# Side-chain substitutions in a nanobody against an Acidithiobacillus nucleotidyltransferase domain

This site asks a binder to cover exposed proline and aromatic rings while satisfying the backbone groups, hydroxyls and basic side chains around them. It spans helix, strand and loop on a polymerase beta nucleotidyltransferase domain-containing protein from Acidithiobacillus.

Target sequence: MHIHGQTLGKALRSQAKAQAQSMRNQIREQLVPAVAQYLPIESVWVFGSVARNEPSTNSDADVLLMLAAEIDEKTVFRSIRKALRDADLSFSCDVIAWTPKGYADRSSSQIAFFTEIMKERILLWESTNNRQNQYAG

Starting nanobody: EVQLVESGGGLVQPGGSLRLSCVGSGRIVSRNSVGWYRQAPGQEPEFLARIFIDGDKYYADSVKGRFTISRDLAKSTVYLQMDYLKPEDTAVYYCNAILALNGREAWGQGTQVTVSS

Residues are numbered sequentially along each chain, without an antibody scheme. Nothing here is measured: the structures are predictions, and each effect on binding is a computed judgement of the interface.

## Leu101Ser and Gly103Ala

Together, Leu101Ser and Gly103Ala in CDR3 are predicted to improve binding over the starting nanobody. Gly103 offers only a backbone hydrogen bond to target Trp125; alanine keeps it and settles against target Val32, Pro33 and Trp125. Ser101 grazes target Glu29 and Pro33, where leucine has no lasting contact. The added methyl on a nonpolar patch is the likelier cause, though neither substitution is tested alone. Both carry forward.

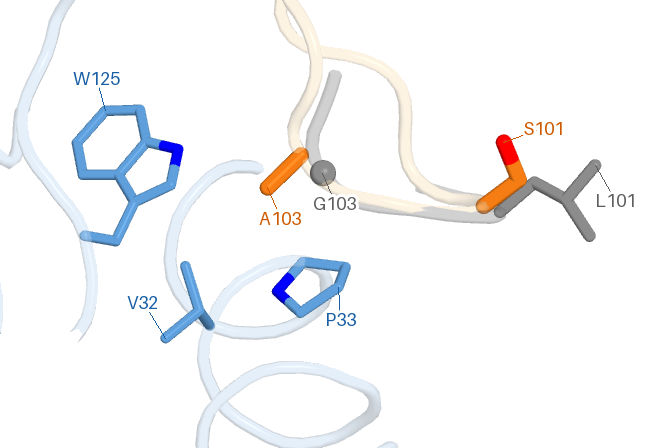
Gly103Ala and Leu101Ser, with old side chains gray, new ones orange, and target Val32, Pro33 and Trp125 blue. Only one of the repeated predictions is pictured each time, with dashes for its possible hydrogen bonds; the description keeps to bonds found in a majority of the models.

## Ala100Thr

Ala100Thr in CDR3 is predicted to impair binding severely. Alanine rests against target Gln37, whereas the mutant cannot be placed reliably on the target. A β-branched side chain may crowd this spot or distort the loop. Alanine stays.

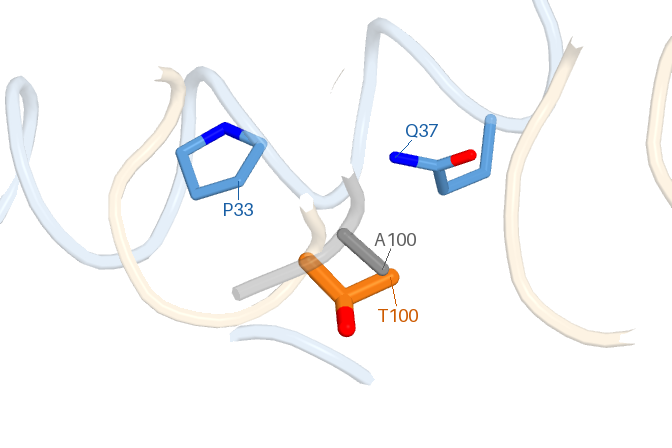
Ala100Thr beside target Pro33 and Gln37.

## Tyr58Phe and Ala100Thr

With Tyr58Phe in CDR2 and Ala100Thr in CDR3, the modelled interface deteriorates sharply. Tyr58 lies against target Pro40 and Ile71; phenylalanine, lacking the hydroxyl, retains only Pro40. Thr100 still meets target Gln37. The threonine alone could account for a loss this large, so phenylalanine's share is unclear. Neither is kept.

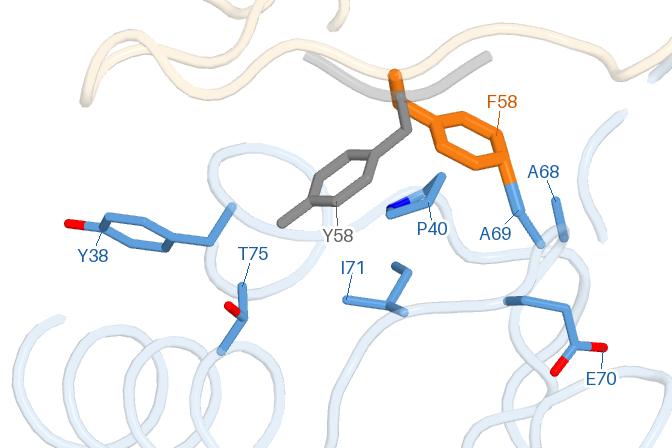
Tyr58Phe among target Tyr38, Pro40, Ile71 and their neighbours.

## Asn32Arg and Leu99Pro

Asn32Arg in CDR1 with Leu99Pro in CDR3 is expected to hurt badly. Both original residues skim target Gln37, and the leucine also brushes target Pro33. The mutant has no dependable binding geometry. Proline could disturb the backbone beside binder Ile98, which hydrogen-bonds to target Gln37, or arginine could be too long. Both are dropped.

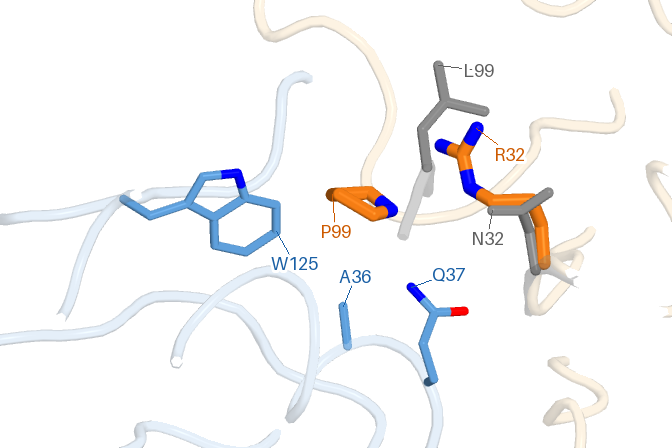
Leu99Pro and Asn32Arg laid onto the earlier design's pose, near target Ala36, Gln37 and Trp125.

## Lys57Thr and Tyr58His

The predicted effect of Lys57Thr and Tyr58His, both in CDR2, is strongly positive. Position 57 makes no persistent contact either way, and histidine touches target Pro40 and Ile71 as tyrosine does. Elsewhere, binder Phe47 gains contact with target Pro40, while binder Asp56 loses its salt bridge to target Arg78. The smaller ring may let the framework approach, but the contacts do not fully explain the gain or apportion it. This becomes the best design so far.

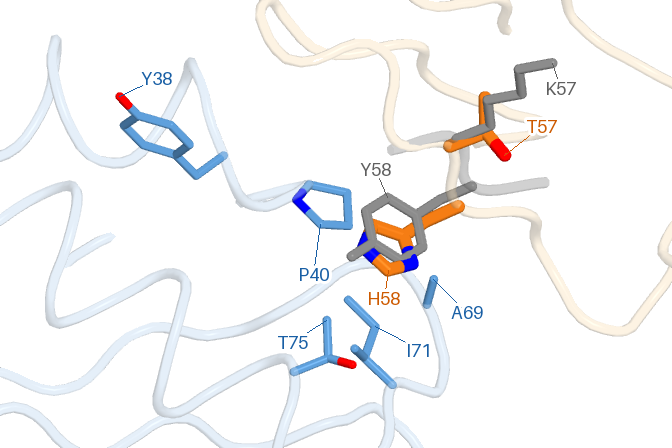
Tyr58His and Lys57Thr with target Tyr38, Pro40 and Ile71.

## Asn32Arg and Ile53Tyr

Combining Asn32Arg with the CDR2 substitution Ile53Tyr is predicted to be very damaging. Asn32 is marginal to the interface, but Ile53 sits against target Gln37 and Tyr38. No trustworthy pose emerges for the mutant, so crowding by the larger side chains is only an inference. The pair is discarded.

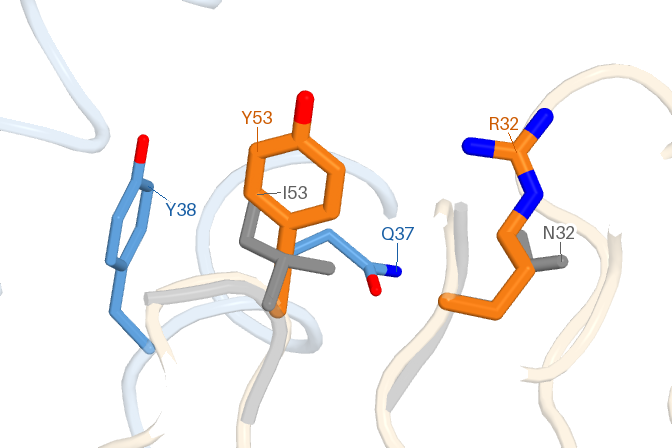
Ile53Tyr and Asn32Arg superimposed on the earlier design's pose, beside target Gln37 and Tyr38.

## Phe52Met

Phe52Met in CDR2 is expected to help. Methionine preserves the ring's contacts with target Gln37, Tyr38 and Leu39 but gives up Pro40, which binder Arg50 now covers. Binder Ser33 gains packing against target Gln37, and binder Asp56 recovers its salt bridge to target Arg78. A flexible nonpolar chain plausibly lets its neighbours seat better. Methionine joins the best design so far.

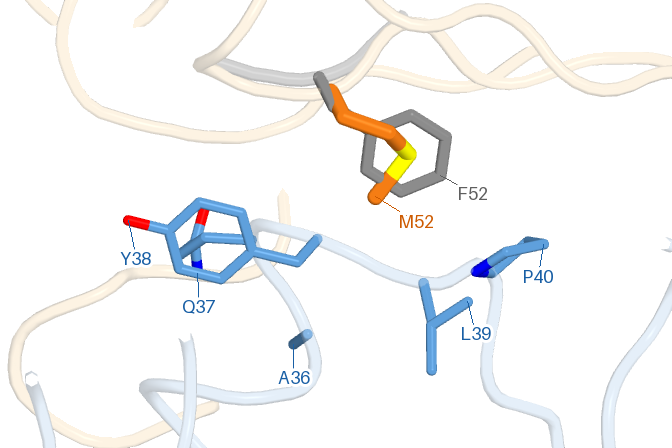
Phe52Met along the target stretch from Ala36 to Pro40.

## Asn32Leu and Ser33Tyr

The CDR1 pair Asn32Leu and Ser33Tyr has a strongly negative predicted effect. Asn32 only brushes target Gln37, but Ser33 nestles against that residue, bonds to it through the main chain, and hydrogen-bonds to the backbone of target Ala36. The mutant's placement is uncertain, perhaps because tyrosine cannot fit there. Neither substitution is retained.

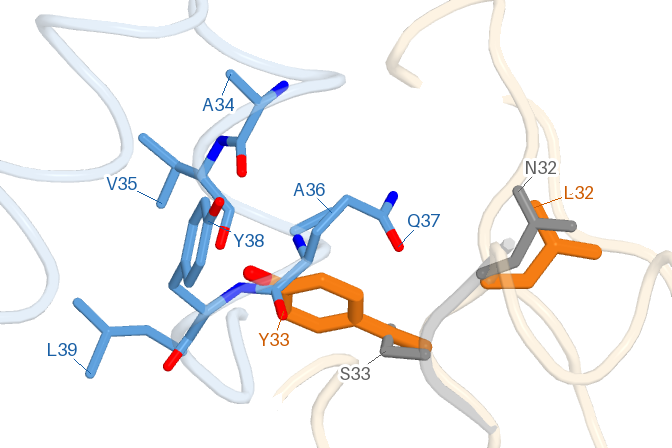
Ser33Tyr and Asn32Leu overlaid on the earlier design's pose, facing target Ala34 through Leu39.

## Arg31Ser and Ala106Asn

Arg31Ser in CDR1 and Ala106Asn in CDR3 are predicted to be tolerated, leaving binding about level. Either residue at 31 scarcely reaches target Gln37, and neither at 106 engages the target steadily, consistent with peripheral roles. Binder Tyr94 and Trp107 pick up target Arg131 without evident benefit, and the pair is not adopted.

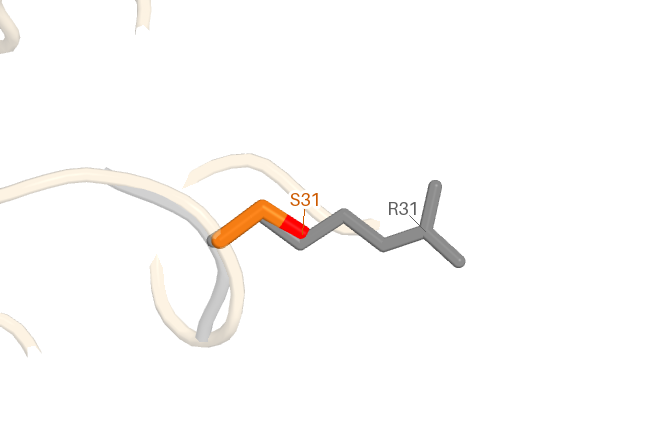
Arg31Ser, with no target residue close enough to be drawn.

## Ile98Phe

The modelled interface deteriorates greatly with Ile98Phe in CDR3. Phenylalanine keeps isoleucine's contacts with target Ala36, Gln37 and Trp125 and adds Pro33. However, binder Ala103 loses its packing against target Val32 and Trp125, along with its hydrogen bond to the latter. The ring seems to displace another part of its own loop, so isoleucine stays.

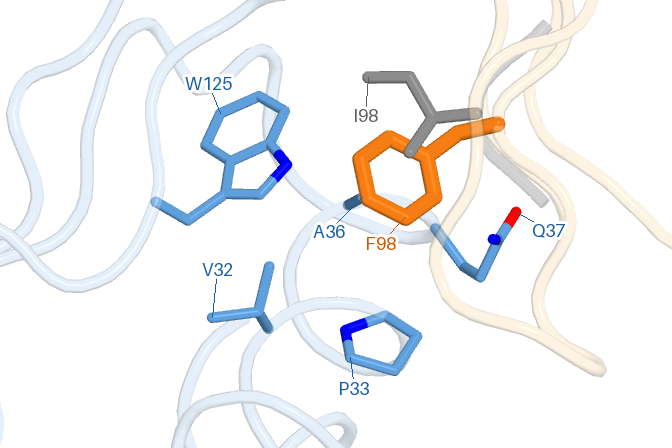
Ile98Phe amid target Val32, Pro33, Ala36, Gln37 and Trp125.

## Glu105Tyr

Glu105Tyr in CDR3 is predicted to impair binding. Glutamate lies along target Trp125, Ser127 and Thr128, hydrogen-bonding to Ser127 and to both the side chain and backbone of Thr128. Tyrosine touches target Trp125, Ser127 and Asn130 but makes none of those bonds. One phenolic hydroxyl apparently cannot replace a carboxylate's two acceptor oxygens, and glutamate remains.

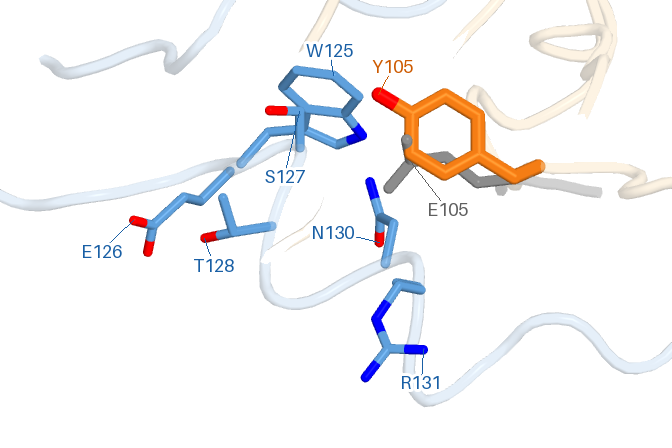
Glu105Tyr near target Trp125, Ser127, Thr128 and Asn130.

## Met52Phe and Ala100Thr

The reversion Met52Phe, paired with Ala100Thr, is expected to hurt considerably. Phenylalanine reclaims target Pro40 while binder Arg50 loses it. Thr100 still touches target Gln37, but that glutamine loses its packing with binder Ser33 and its main-chain hydrogen bond with binder Ile53. Earlier single substitutions argue against both changes, and neither is kept.

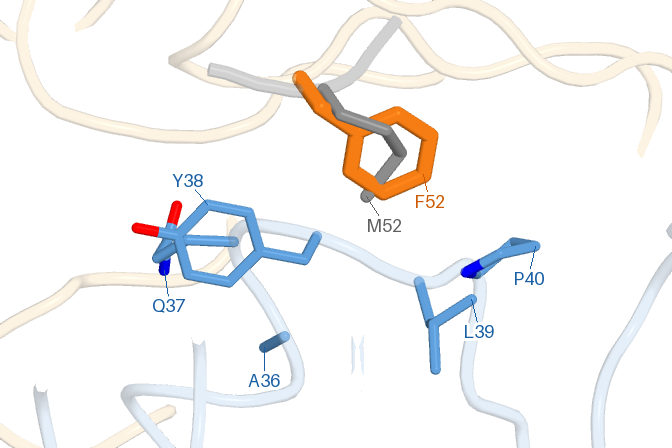
Met52Phe beside target Gln37, Tyr38, Leu39 and Pro40.

## Ser33Tyr

On its own, Ser33Tyr is predicted to be highly damaging. Serine's close fit against target Ala36 and Gln37 gives way to a complex that cannot be modelled with confidence. Tyrosine thus suffices for a large loss without Asn32Leu, probably through its bulk, and is rejected.

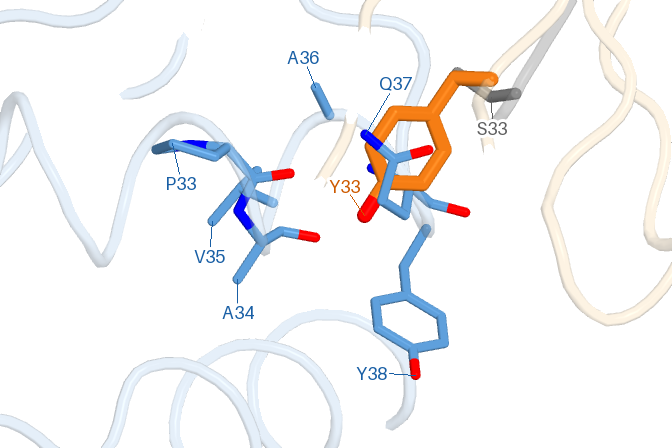
Ser33Tyr placed on the earlier design's pose, against target Pro33 through Tyr38.

## Ser33Pro

For Ser33Pro, the predicted effect is strongly negative. Proline still touches target Gln37 but, lacking a hydroxyl and an amide hydrogen, forms neither of serine's hydrogen bonds. Binder Ile98 and Ala100 also lose their hold on target Gln37, and binder Glu105 its packing against target Thr128. Compactness alone appears insufficient, so serine stays.

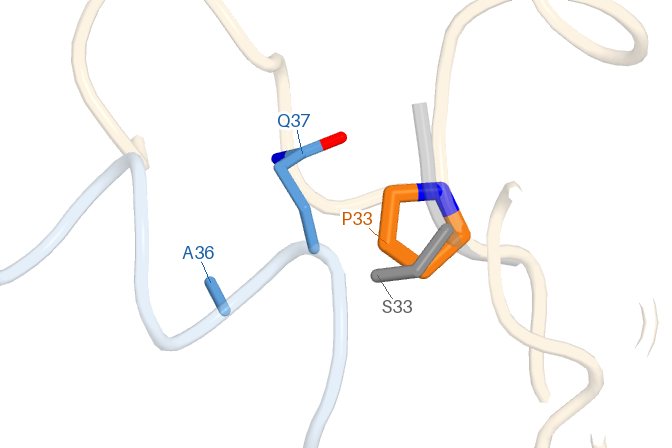
Ser33Pro next to target Ala36 and Gln37.

## Ile53Met and Ala103Tyr

Ile53Met in CDR2 with Ala103Tyr in CDR3 is predicted to impair binding greatly. Methionine reproduces isoleucine's contacts, while tyrosine keeps target Val32 and Trp125 but trades Pro33 for Arg28 and Glu29. Binder Ser33 and Asp54 lose packing against target Gln37 and Tyr38 respectively, and the salt bridge to target Arg78 breaks. The large ring may shift the nanobody, though methionine could contribute. Both are set aside.

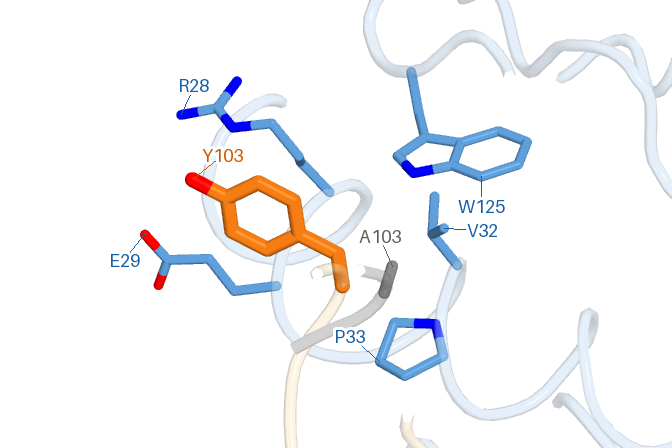
Ala103Tyr with target Arg28, Glu29, Val32, Pro33 and Trp125.

## Arg31Asn and Glu105Trp

With Arg31Asn and Glu105Trp, the modelled interface deteriorates severely. Position 31 stays at the fringe of target Gln37. Tryptophan leans on target Trp125 and Ser127 but forfeits glutamate's hydrogen bonds. Binder Trp107 also loses its bond to target Thr128, and binder Ala103 its packing against target Trp125. Given Glu105Tyr, the tryptophan is the likelier cause, although it is not isolated. Neither carries forward.

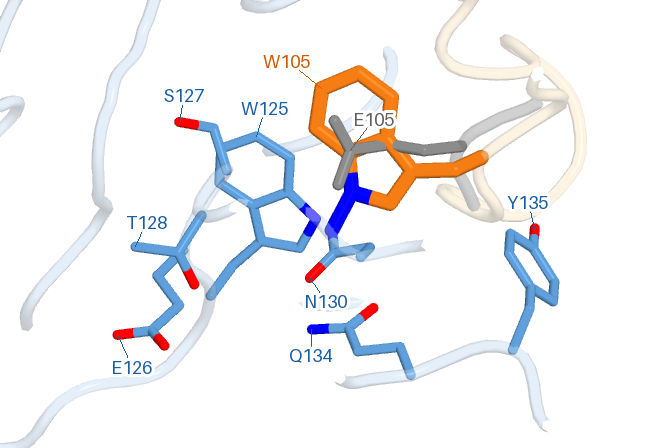
Glu105Trp near target Trp125, Ser127, Thr128 and Asn130.

## The final design and what this target wants

The best design overall carries Phe52Met, Lys57Thr, Tyr58His, Leu101Ser and Gly103Ala. Its interface is modelled with confidence, and its predicted binding is much improved over the start.

Final nanobody: EVQLVESGGGLVQPGGSLRLSCVGSGRIVSRNSVGWYRQAPGQEPEFLARIMIDGDTHYADSVKGRFTISRDLAKSTVYLQMDYLKPEDTAVYYCNAILASNAREAWGQGTQVTVSS

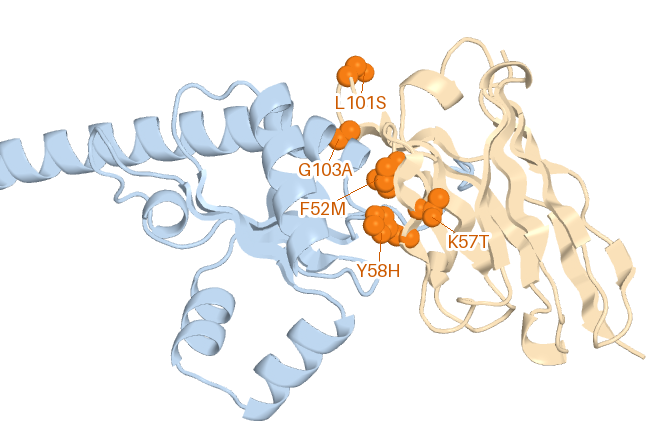
The whole final complex, with the target pale blue, the binder pale orange and side chains that differ from the start as orange spheres.

The predictions favor a close fit around target Ala36, Gln37 and Tyr38. On the binder, that means a small hydrogen-bonding serine at 33, alanine at 100, aliphatic side chains at 53 and 98, and flexible methionine over phenylalanine at 52. Binder Phe47, Arg50 and His58 cover target Pro40, though histidine's benefit is seen only alongside Thr57. Binder Asp54 and Asp56, never varied, pair with target Lys82 and Arg78.

Around target Trp125, the predictions favor a small nonpolar side chain at binder 103, tested together with Ser101, and a carboxylate at binder 105 to bond with target Ser127 and Thr128. They disfavor tyrosine or proline at binder 33, threonine at 100, and aromatic rings at 98 or 105. Arginine at 32, proline at 99 and tyrosine at 53 or 103 are suspect too, but appear only in pairs. In these models, the extra contacts of a larger side chain do not repay the hydrogen bonds it disrupts.